Substitutions in a nanobody against a DUF3088 protein

The target was the DUF3088 domain-containing protein from Novispirillum itersonii.

Target sequence: MARDILYLLHPAFASETGVRQFCPDCMIVEGLLATVPGLREGLDIRYVDFPRPRQAIVDFVGPEKQGCPLLIRDTPQGRTVTEDMTEILTCLVHAHGVPAARGRVVL

Starting nanobody, numbered sequentially along the chain: EVQLVESGGGLVQAGGSLRLSCAASGFTSSILTTTWYRQAPGKEREWVAAISKDGTLRYADSVKGRFTISRDNSKNTVYLQMNSLKPEDTAVYYCNVALPLSGTTLIQYWGQGTQVTVSS

Co-folded model of the target and the binder:
Amino acid sequence: MARDILYLLHPAFASETGVRQFCPDCMIVEGLLATVPGLREGLDIRYVDFPRPRQAIVDFVGPEKQGCPLLIRDTPQGRTVTEDMTEILTCLVHAHGVPAARGRVVL
Amino acid sequence: EVQLVESGGGLVQAGGSLRLSCAASGFTSSILTTTWYRQAPGKEREWVAAISKDGTLRYADSVKGRFTISRDNSKNTVYLQMNSLKPEDTAVYYCNVALPLSGTTLIQYWGQGTQVTVSS
Repeated sequence: MARDILYLLHPAFASETGVRQFCPDCMIVEGLLATVPGLREGLDIRYVDFPRPRQAIVDFVGPEKQGCPLLIRDTPQGRTVTEDMTEILTCLVHAHGVPAARGRVVL
Repeated sequence: EVQLVESGGGLVQAGGSLRLSCAASGFTSSILTTTWYRQAPGKEREWVAAISKDGTLRYADSVKGRFTISRDNSKNTVYLQMNSLKPEDTAVYYCNVALPLSGTTLIQYWGQGTQVTVSS
């Protein structure tokens, strides 16, 4: 019963130089979480701070992929790890009840 | 099917050394990264060390300078040399391999683990 895991940056963070910023791709996910019924409950949503190394990610799936949004899925063949936003949206649409994205390819 | 076999665990006194092995087989593409993790009783699994296909080595701060990861491509085996062992290194050590699946997506496989116990 392991839910798919999605690591996100906190909605507002300070960059390494102290500038207040947001991650556009993470905010697309936050918008979906806020508007698609049941989506947040169907996912394991985890937040990380901006600076690298993002130790929670590194401890969970190693140092190779630390970009956010980061999608982690356990499948019969193994654990998949992706930071590709097109692949993430494709998963949300096909596996998590999210409507198709206007103007993006969903594979 | 991908199979990973860890070996080399055991009981050792503090200050001692052990060498762990992870032998990988059954893969049809090149391994991108081999990673050692460990999990102590009652704790979350933590990352220890990794070696990438290009030879890049990475270590957790807690083991840097004491552990060395290396690879023998002729045997498809990755080693973790653990020196100056401390009781806090006591854990089950797991081998993990990452292979390409599609696009930028990786797939990871786990071994069954080998116990390391460091006595004071």

All structures and effects on binding here are a prediction model's best estimates, and none was measured.

The first variant made I107V and Y109R in the binder's CDR3. What the old residues touched was unknown, because the starting nanobody could not be placed reliably on the target. The pair gave a predicted loss. Neither the shorter side chain nor the added positive charge produced a dependable pose, so no contacts explained the result.

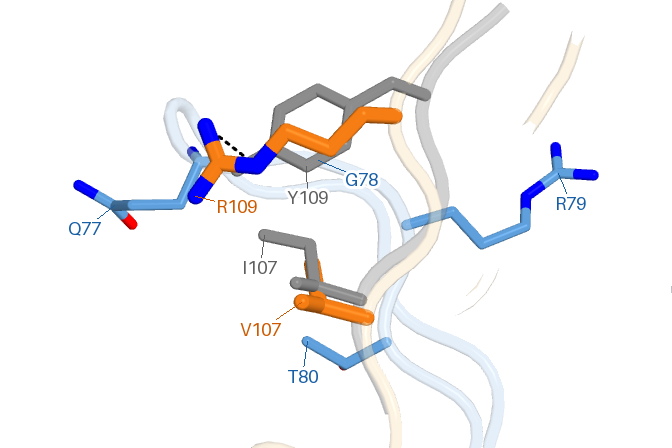
I107V and Y109R near target Q77, G78, R79 and T80, with old side chains in gray, new ones in orange and target residues in blue. In every panel, a dashed line is a polar contact in that particular model; the text goes by what most predictions agree on, which may be fewer bonds.

Again from the starting sequence, R58F in CDR2 and T104Y in CDR3 put aromatic rings at two positions with no established contacts. The combination was computed to be unfavorable. Its placement remained uncertain, leaving the cause open.

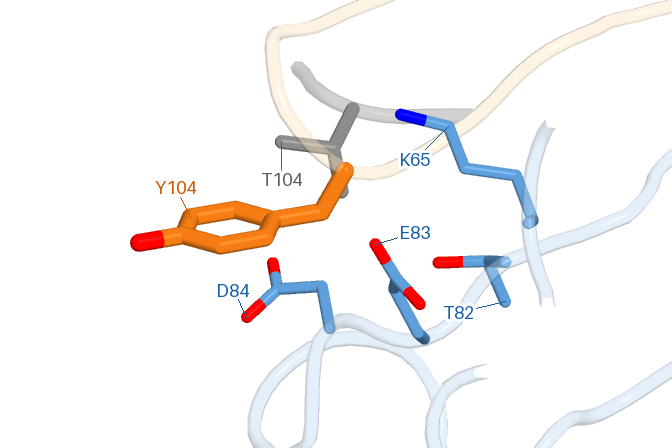
T104Y with target K65, T82, E83 and D84.

Q108W exchanged a CDR3 glutamine, also without known partners, for a bulky tryptophan. A predicted loss followed, and the starting nanobody remained the running best. There was still no trustworthy interface to interpret.

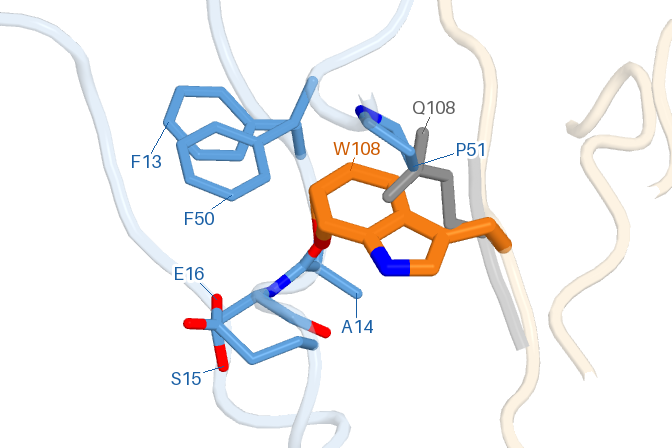
Q108W, with the old binder overlaid on the new pose, near target F13 to E16, F50 and P51.

T104R and I107F placed a positive charge and an aromatic ring in CDR3, where the old residues had no defined contacts. This brought a large predicted gain, and the variant became the running best. The nanobody now had a credible pose. Its R104 lay against target E83 and D84 and made hydrogen bonds involving the backbone with T82 and E83, while its F107 rested on target Q77 through T80. Arginine plausibly suited the acidic loop, and the ring offered a broad packing surface, but neither substitution was tested alone.

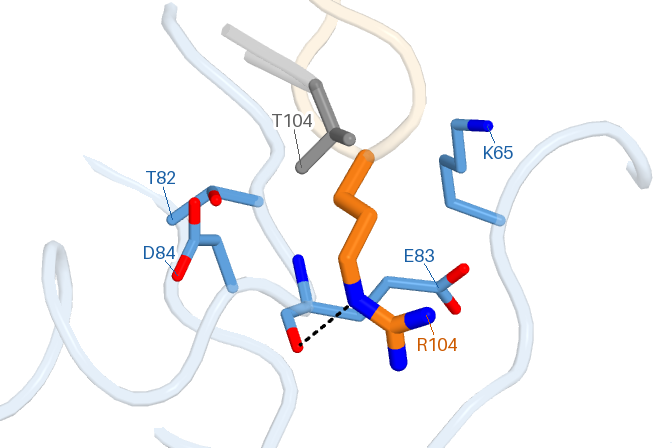
T104R with target K65, T82, E83 and D84.

On that background, T105H replaced a CDR3 threonine that hydrogen-bonded to target T82 and E87, and F107I removed the ring lying along target Q77 to T80. The result was a large predicted loss. The pose became uncertain again, perhaps because histidine could not reproduce the threonine's bonds, isoleucine covered less surface, or both.

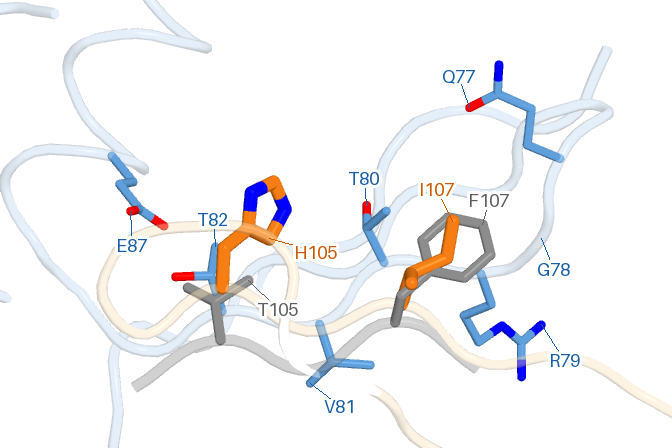
F107I and T105H with target Q77 to T82 and E87.

T33W enlarged a CDR1 residue hydrogen-bonded to target E64, while Y109F took the hydroxyl from a tyrosine that grazed target Q77 and G78. Together they were computed to be strongly unfavorable. The new tryptophan kept the bond to E64, and the phenylalanine still brushed Q77. Elsewhere, however, binder Y37 and R104 lost hydrogen bonds to target R79 and T82, respectively, and binder E44 came close to the like-charged target D44. The cost may therefore have come from a shift across the interface.

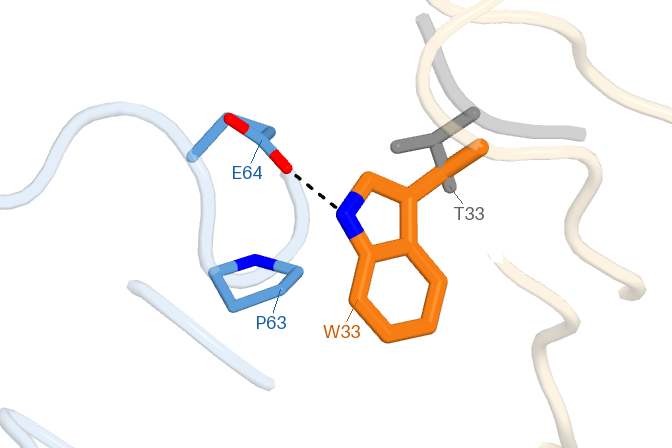
T33W with target P63 and E64.

Next, T105R replaced the threonine bonded to target T82 and E87. With it, L106F changed a CDR3 leucine that leaned on target E64 and K65 and paired its backbone with V81. A large predicted loss resulted, with no reliable pose. Bigger side chains may have crowded this close approach to the target's strand.

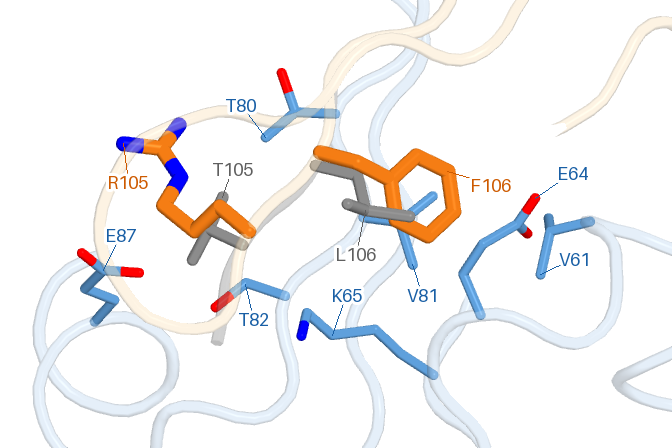
L106F and T105R with target V61, E64, K65, T80 to T82 and E87.

R104Y removed the arginine beside target E83 and D84, and L106W replaced the leucine against target E64 and K65. This variant was computed to be highly unfavorable and could not be positioned with confidence. Losing a positive charge near acidic residues and adding bulk at binder position 106 were both plausible causes.

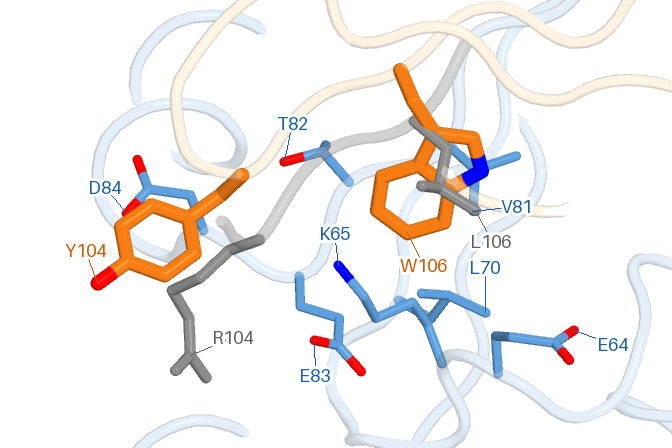
L106W and R104Y with target E64, K65, L70 and V81 to D84.

S102R lengthened a CDR3 residue that only just reached target E87. It produced a predicted gain and joined the running best. Binder R102 packed against E87 and formed a salt bridge with it, while binder R104 gained a salt bridge to target E83 and gave up its hydrogen bond to T82. The long, positive side chain probably made use of a negative charge that serine was too short to engage well.

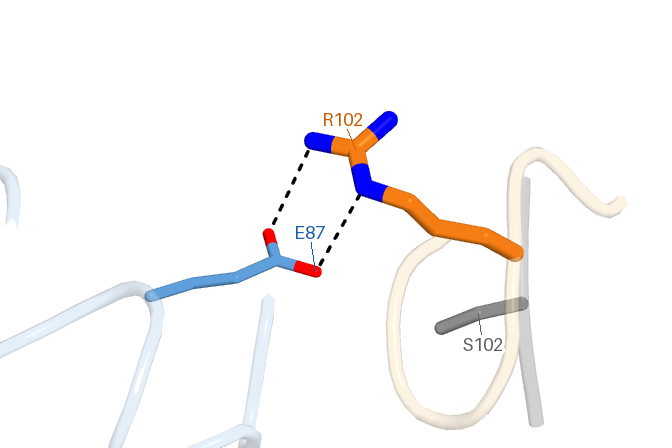
S102R with target E87.

T105S trimmed a methyl group from the threonine bonded to target T82 and E87, and F107W enlarged the ring on target Q77 to T80. The pair led to a large predicted loss and an unresolved pose. Although both changes were chemically conservative, at least one of these positions seemed to need a particular shape.

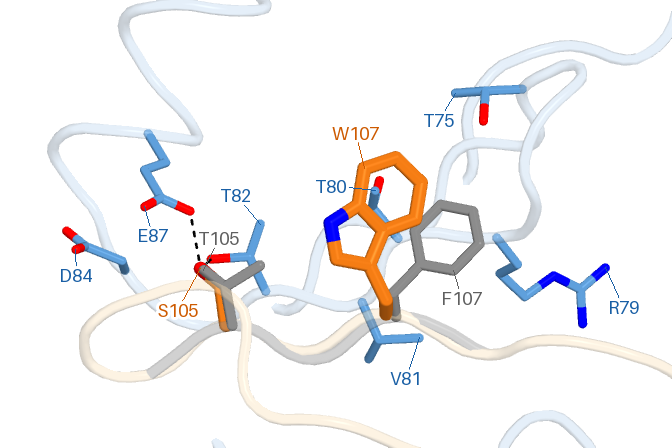
F107W and T105S with target T75, R79 to T82, D84 and E87.

F107Y added a hydroxyl to that same ring, and Y109N shortened the residue skimming target Q77 and G78. The computed effect was strongly unfavorable. Binder N109 kept those light contacts, but Y107 packed only against target T80. Binder Y37 also lost its hydrogen bond to target R79, and binder R102 its salt bridge to target E87. The hydroxyl may have displaced the ring, though the asparagine could have contributed too.

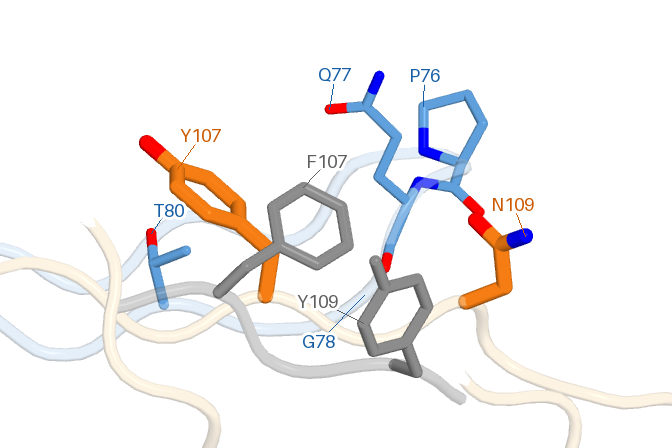
F107Y and Y109N, with the old binder overlaid on the new pose, near target P76, Q77, G78 and T80.

R58D reversed the charge of a CDR2 residue resting on target P63, while L101R charged a CDR3 position in faint contact with target T80. They gave a large predicted loss. No dependable pose remained, and the modest original contacts did not explain so big an effect.

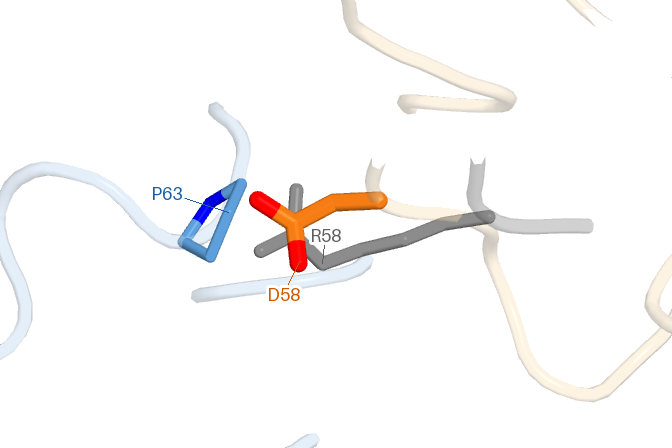
R58D with target P63.

Q108E altered a glutamine that hydrogen-bonded to target R79 and the backbone of V61, and packed against V81. It was computed to be unfavorable. Binder E108 retained the backbone pairing with target R79 and formed a salt bridge to it, but the bond to V61 disappeared. Glutamate lacks glutamine's side-chain hydrogen-bond donor, and here the new charge pair apparently did not make up for it.

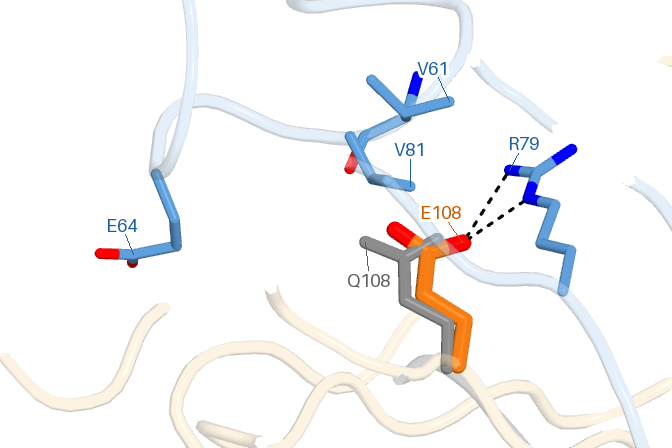
Q108E with target V61, E64, R79 and V81.

Another variant combined L106T with Q108E, replacing both the leucine against target E64, K65 and V81 and the glutamine bonded to target V61 and R79. The predicted gain was large, and both substitutions entered the running best. Binder T106 hydrogen-bonded to target K65 and kept its backbone pairing with V81, while binder E108 formed the salt bridge to R79. In the framework, Y37 moved its hydrogen bond from the backbone of target F60 to that of V61, and E44 gained a salt bridge to target R46 and packing on F60. Binder R104 lost some contact with target E83 and D84.

Since Q108E alone had been a predicted loss, L106T made the difference between these two variants, possibly because a smaller, polar residue let the nanobody settle differently. Whether it needed the glutamate was not tested.

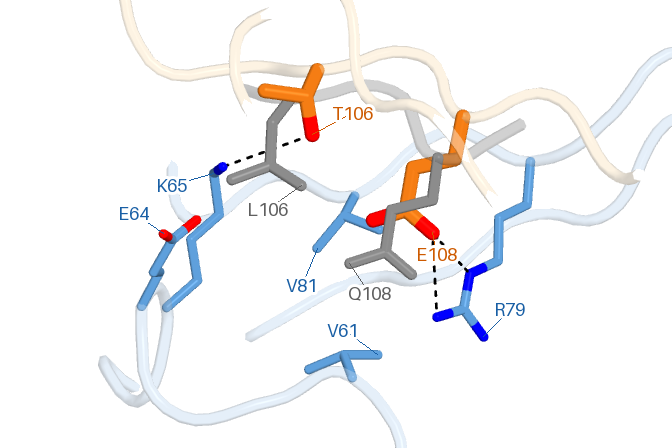
Q108E and L106T with target V61, E64, K65, R79 and V81.

L101F changed the leucine that grazed target T80, and T105P the threonine bonded to target T82 and E87. This was computed to be very unfavorable, with no settled pose. Proline has no hydroxyl and restricts the backbone, making it a likely cause, although its effect was not separated from that of the phenylalanine.

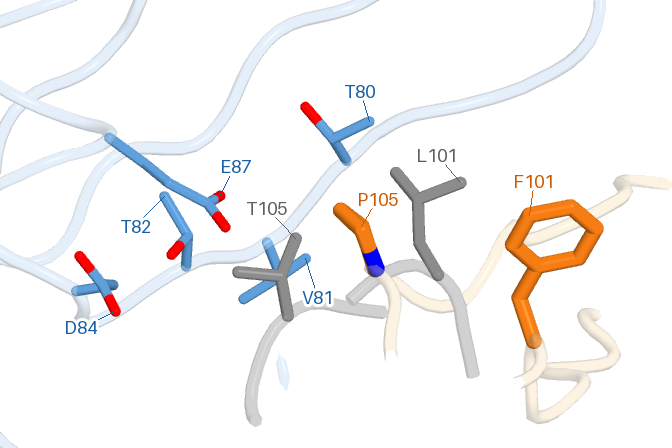
T105P and L101F, overlaid on the earlier design's pose, near target T80 to T82, D84 and E87.

F107Q replaced the ring on target Q77, G78 and R79, while E108F replaced the glutamate paired with R79. A large predicted loss followed, and the binder's placement became unreliable. Removing the ring's packing, the salt bridge or both could account for it.

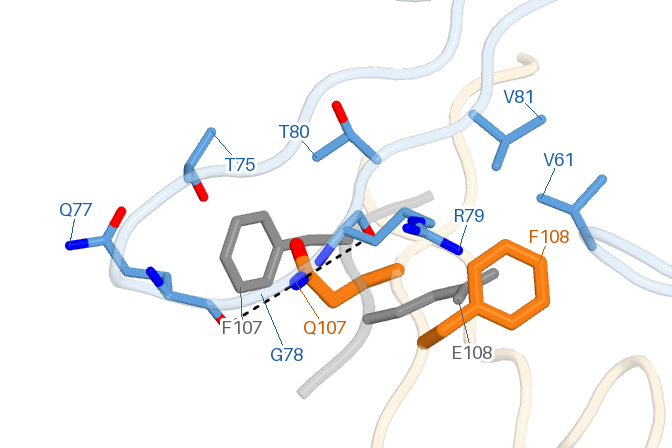
E108F and F107Q with target V61, T75 and Q77 to V81.

T106M exchanged the threonine hydrogen-bonded to target K65 for a longer, nonpolar residue. It was computed to be strongly unfavorable. Methionine lay against target E64, K65 and V81, as leucine had, keeping the backbone pairing but not the bond to K65. Binder Y37 returned to target F60, binder R104 regained its earlier contacts, and binder E44 lost target R46 and F60. This reversal supported the idea that threonine's small size and hydroxyl helped arrange the wider interface.

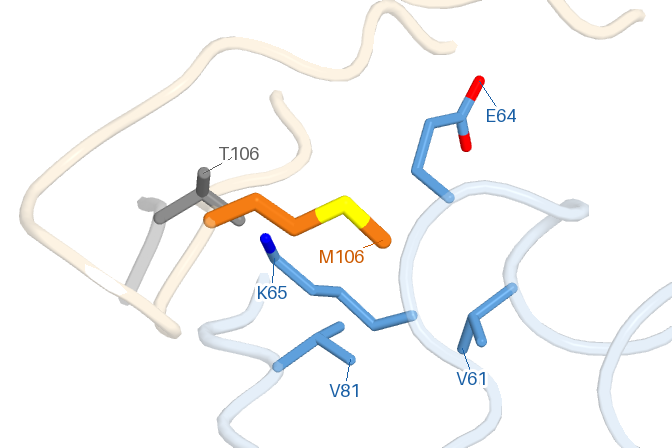
T106M with target V61, E64, K65 and V81.

The best design overall carried S102R, T104R, L106T, I107F and Q108E, all in CDR3. It had a confidently modelled interface and a large predicted gain over the start.

Final sequence: EVQLVESGGGLVQAGGSLRLSCAASGFTSSILTTTWYRQAPGKEREWVAAISKDGTLRYADSVKGRFTISRDNSKNTVYLQMNSLKPEDTAVYYCNVALPLRGRTTFEYWGQGTQVTVSS

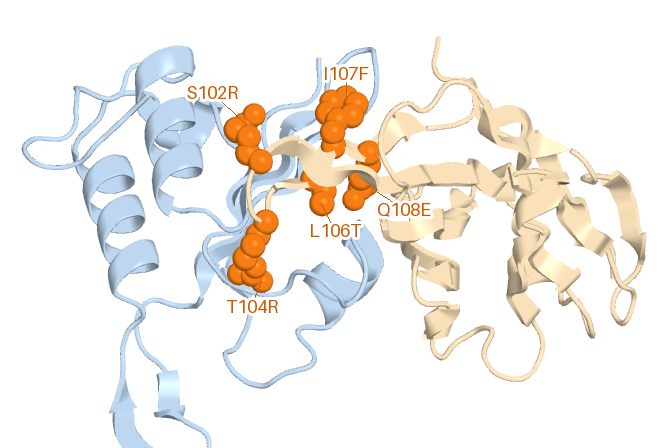
The final complex, with the target in pale blue, the binder in pale orange and side chains that differ from the start as orange spheres.

Against this target, the predictions favored a CDR3 whose backbone at positions 106 and 108 paired with the target strand at V81 and R79. They favored arginines at binder positions 102 and 104 facing target E87 and E83, threonine at 105 bonding to target T82 and E87, and threonine at 106 bonding to target K65. Phenylalanine at binder position 107 covered target Q77 to R79. Glutamate at 108 complemented target R79, but was part of a predicted gain only alongside binder T106. Outside CDR3, binder Y37 engaged target V61 and R79, binder E44 reached R46 and F60, binder W47 met D59, G62 and P63, binder S52 bonded to E64, and binder W110 rested on G78 and R79.

The clearest thing to avoid, by these predictions, was a larger, nonpolar side chain at binder position 106. Every variant that replaced binder T105 or F107 also gave a large predicted loss, so the models favored keeping both, although each of those variants carried a second substitution.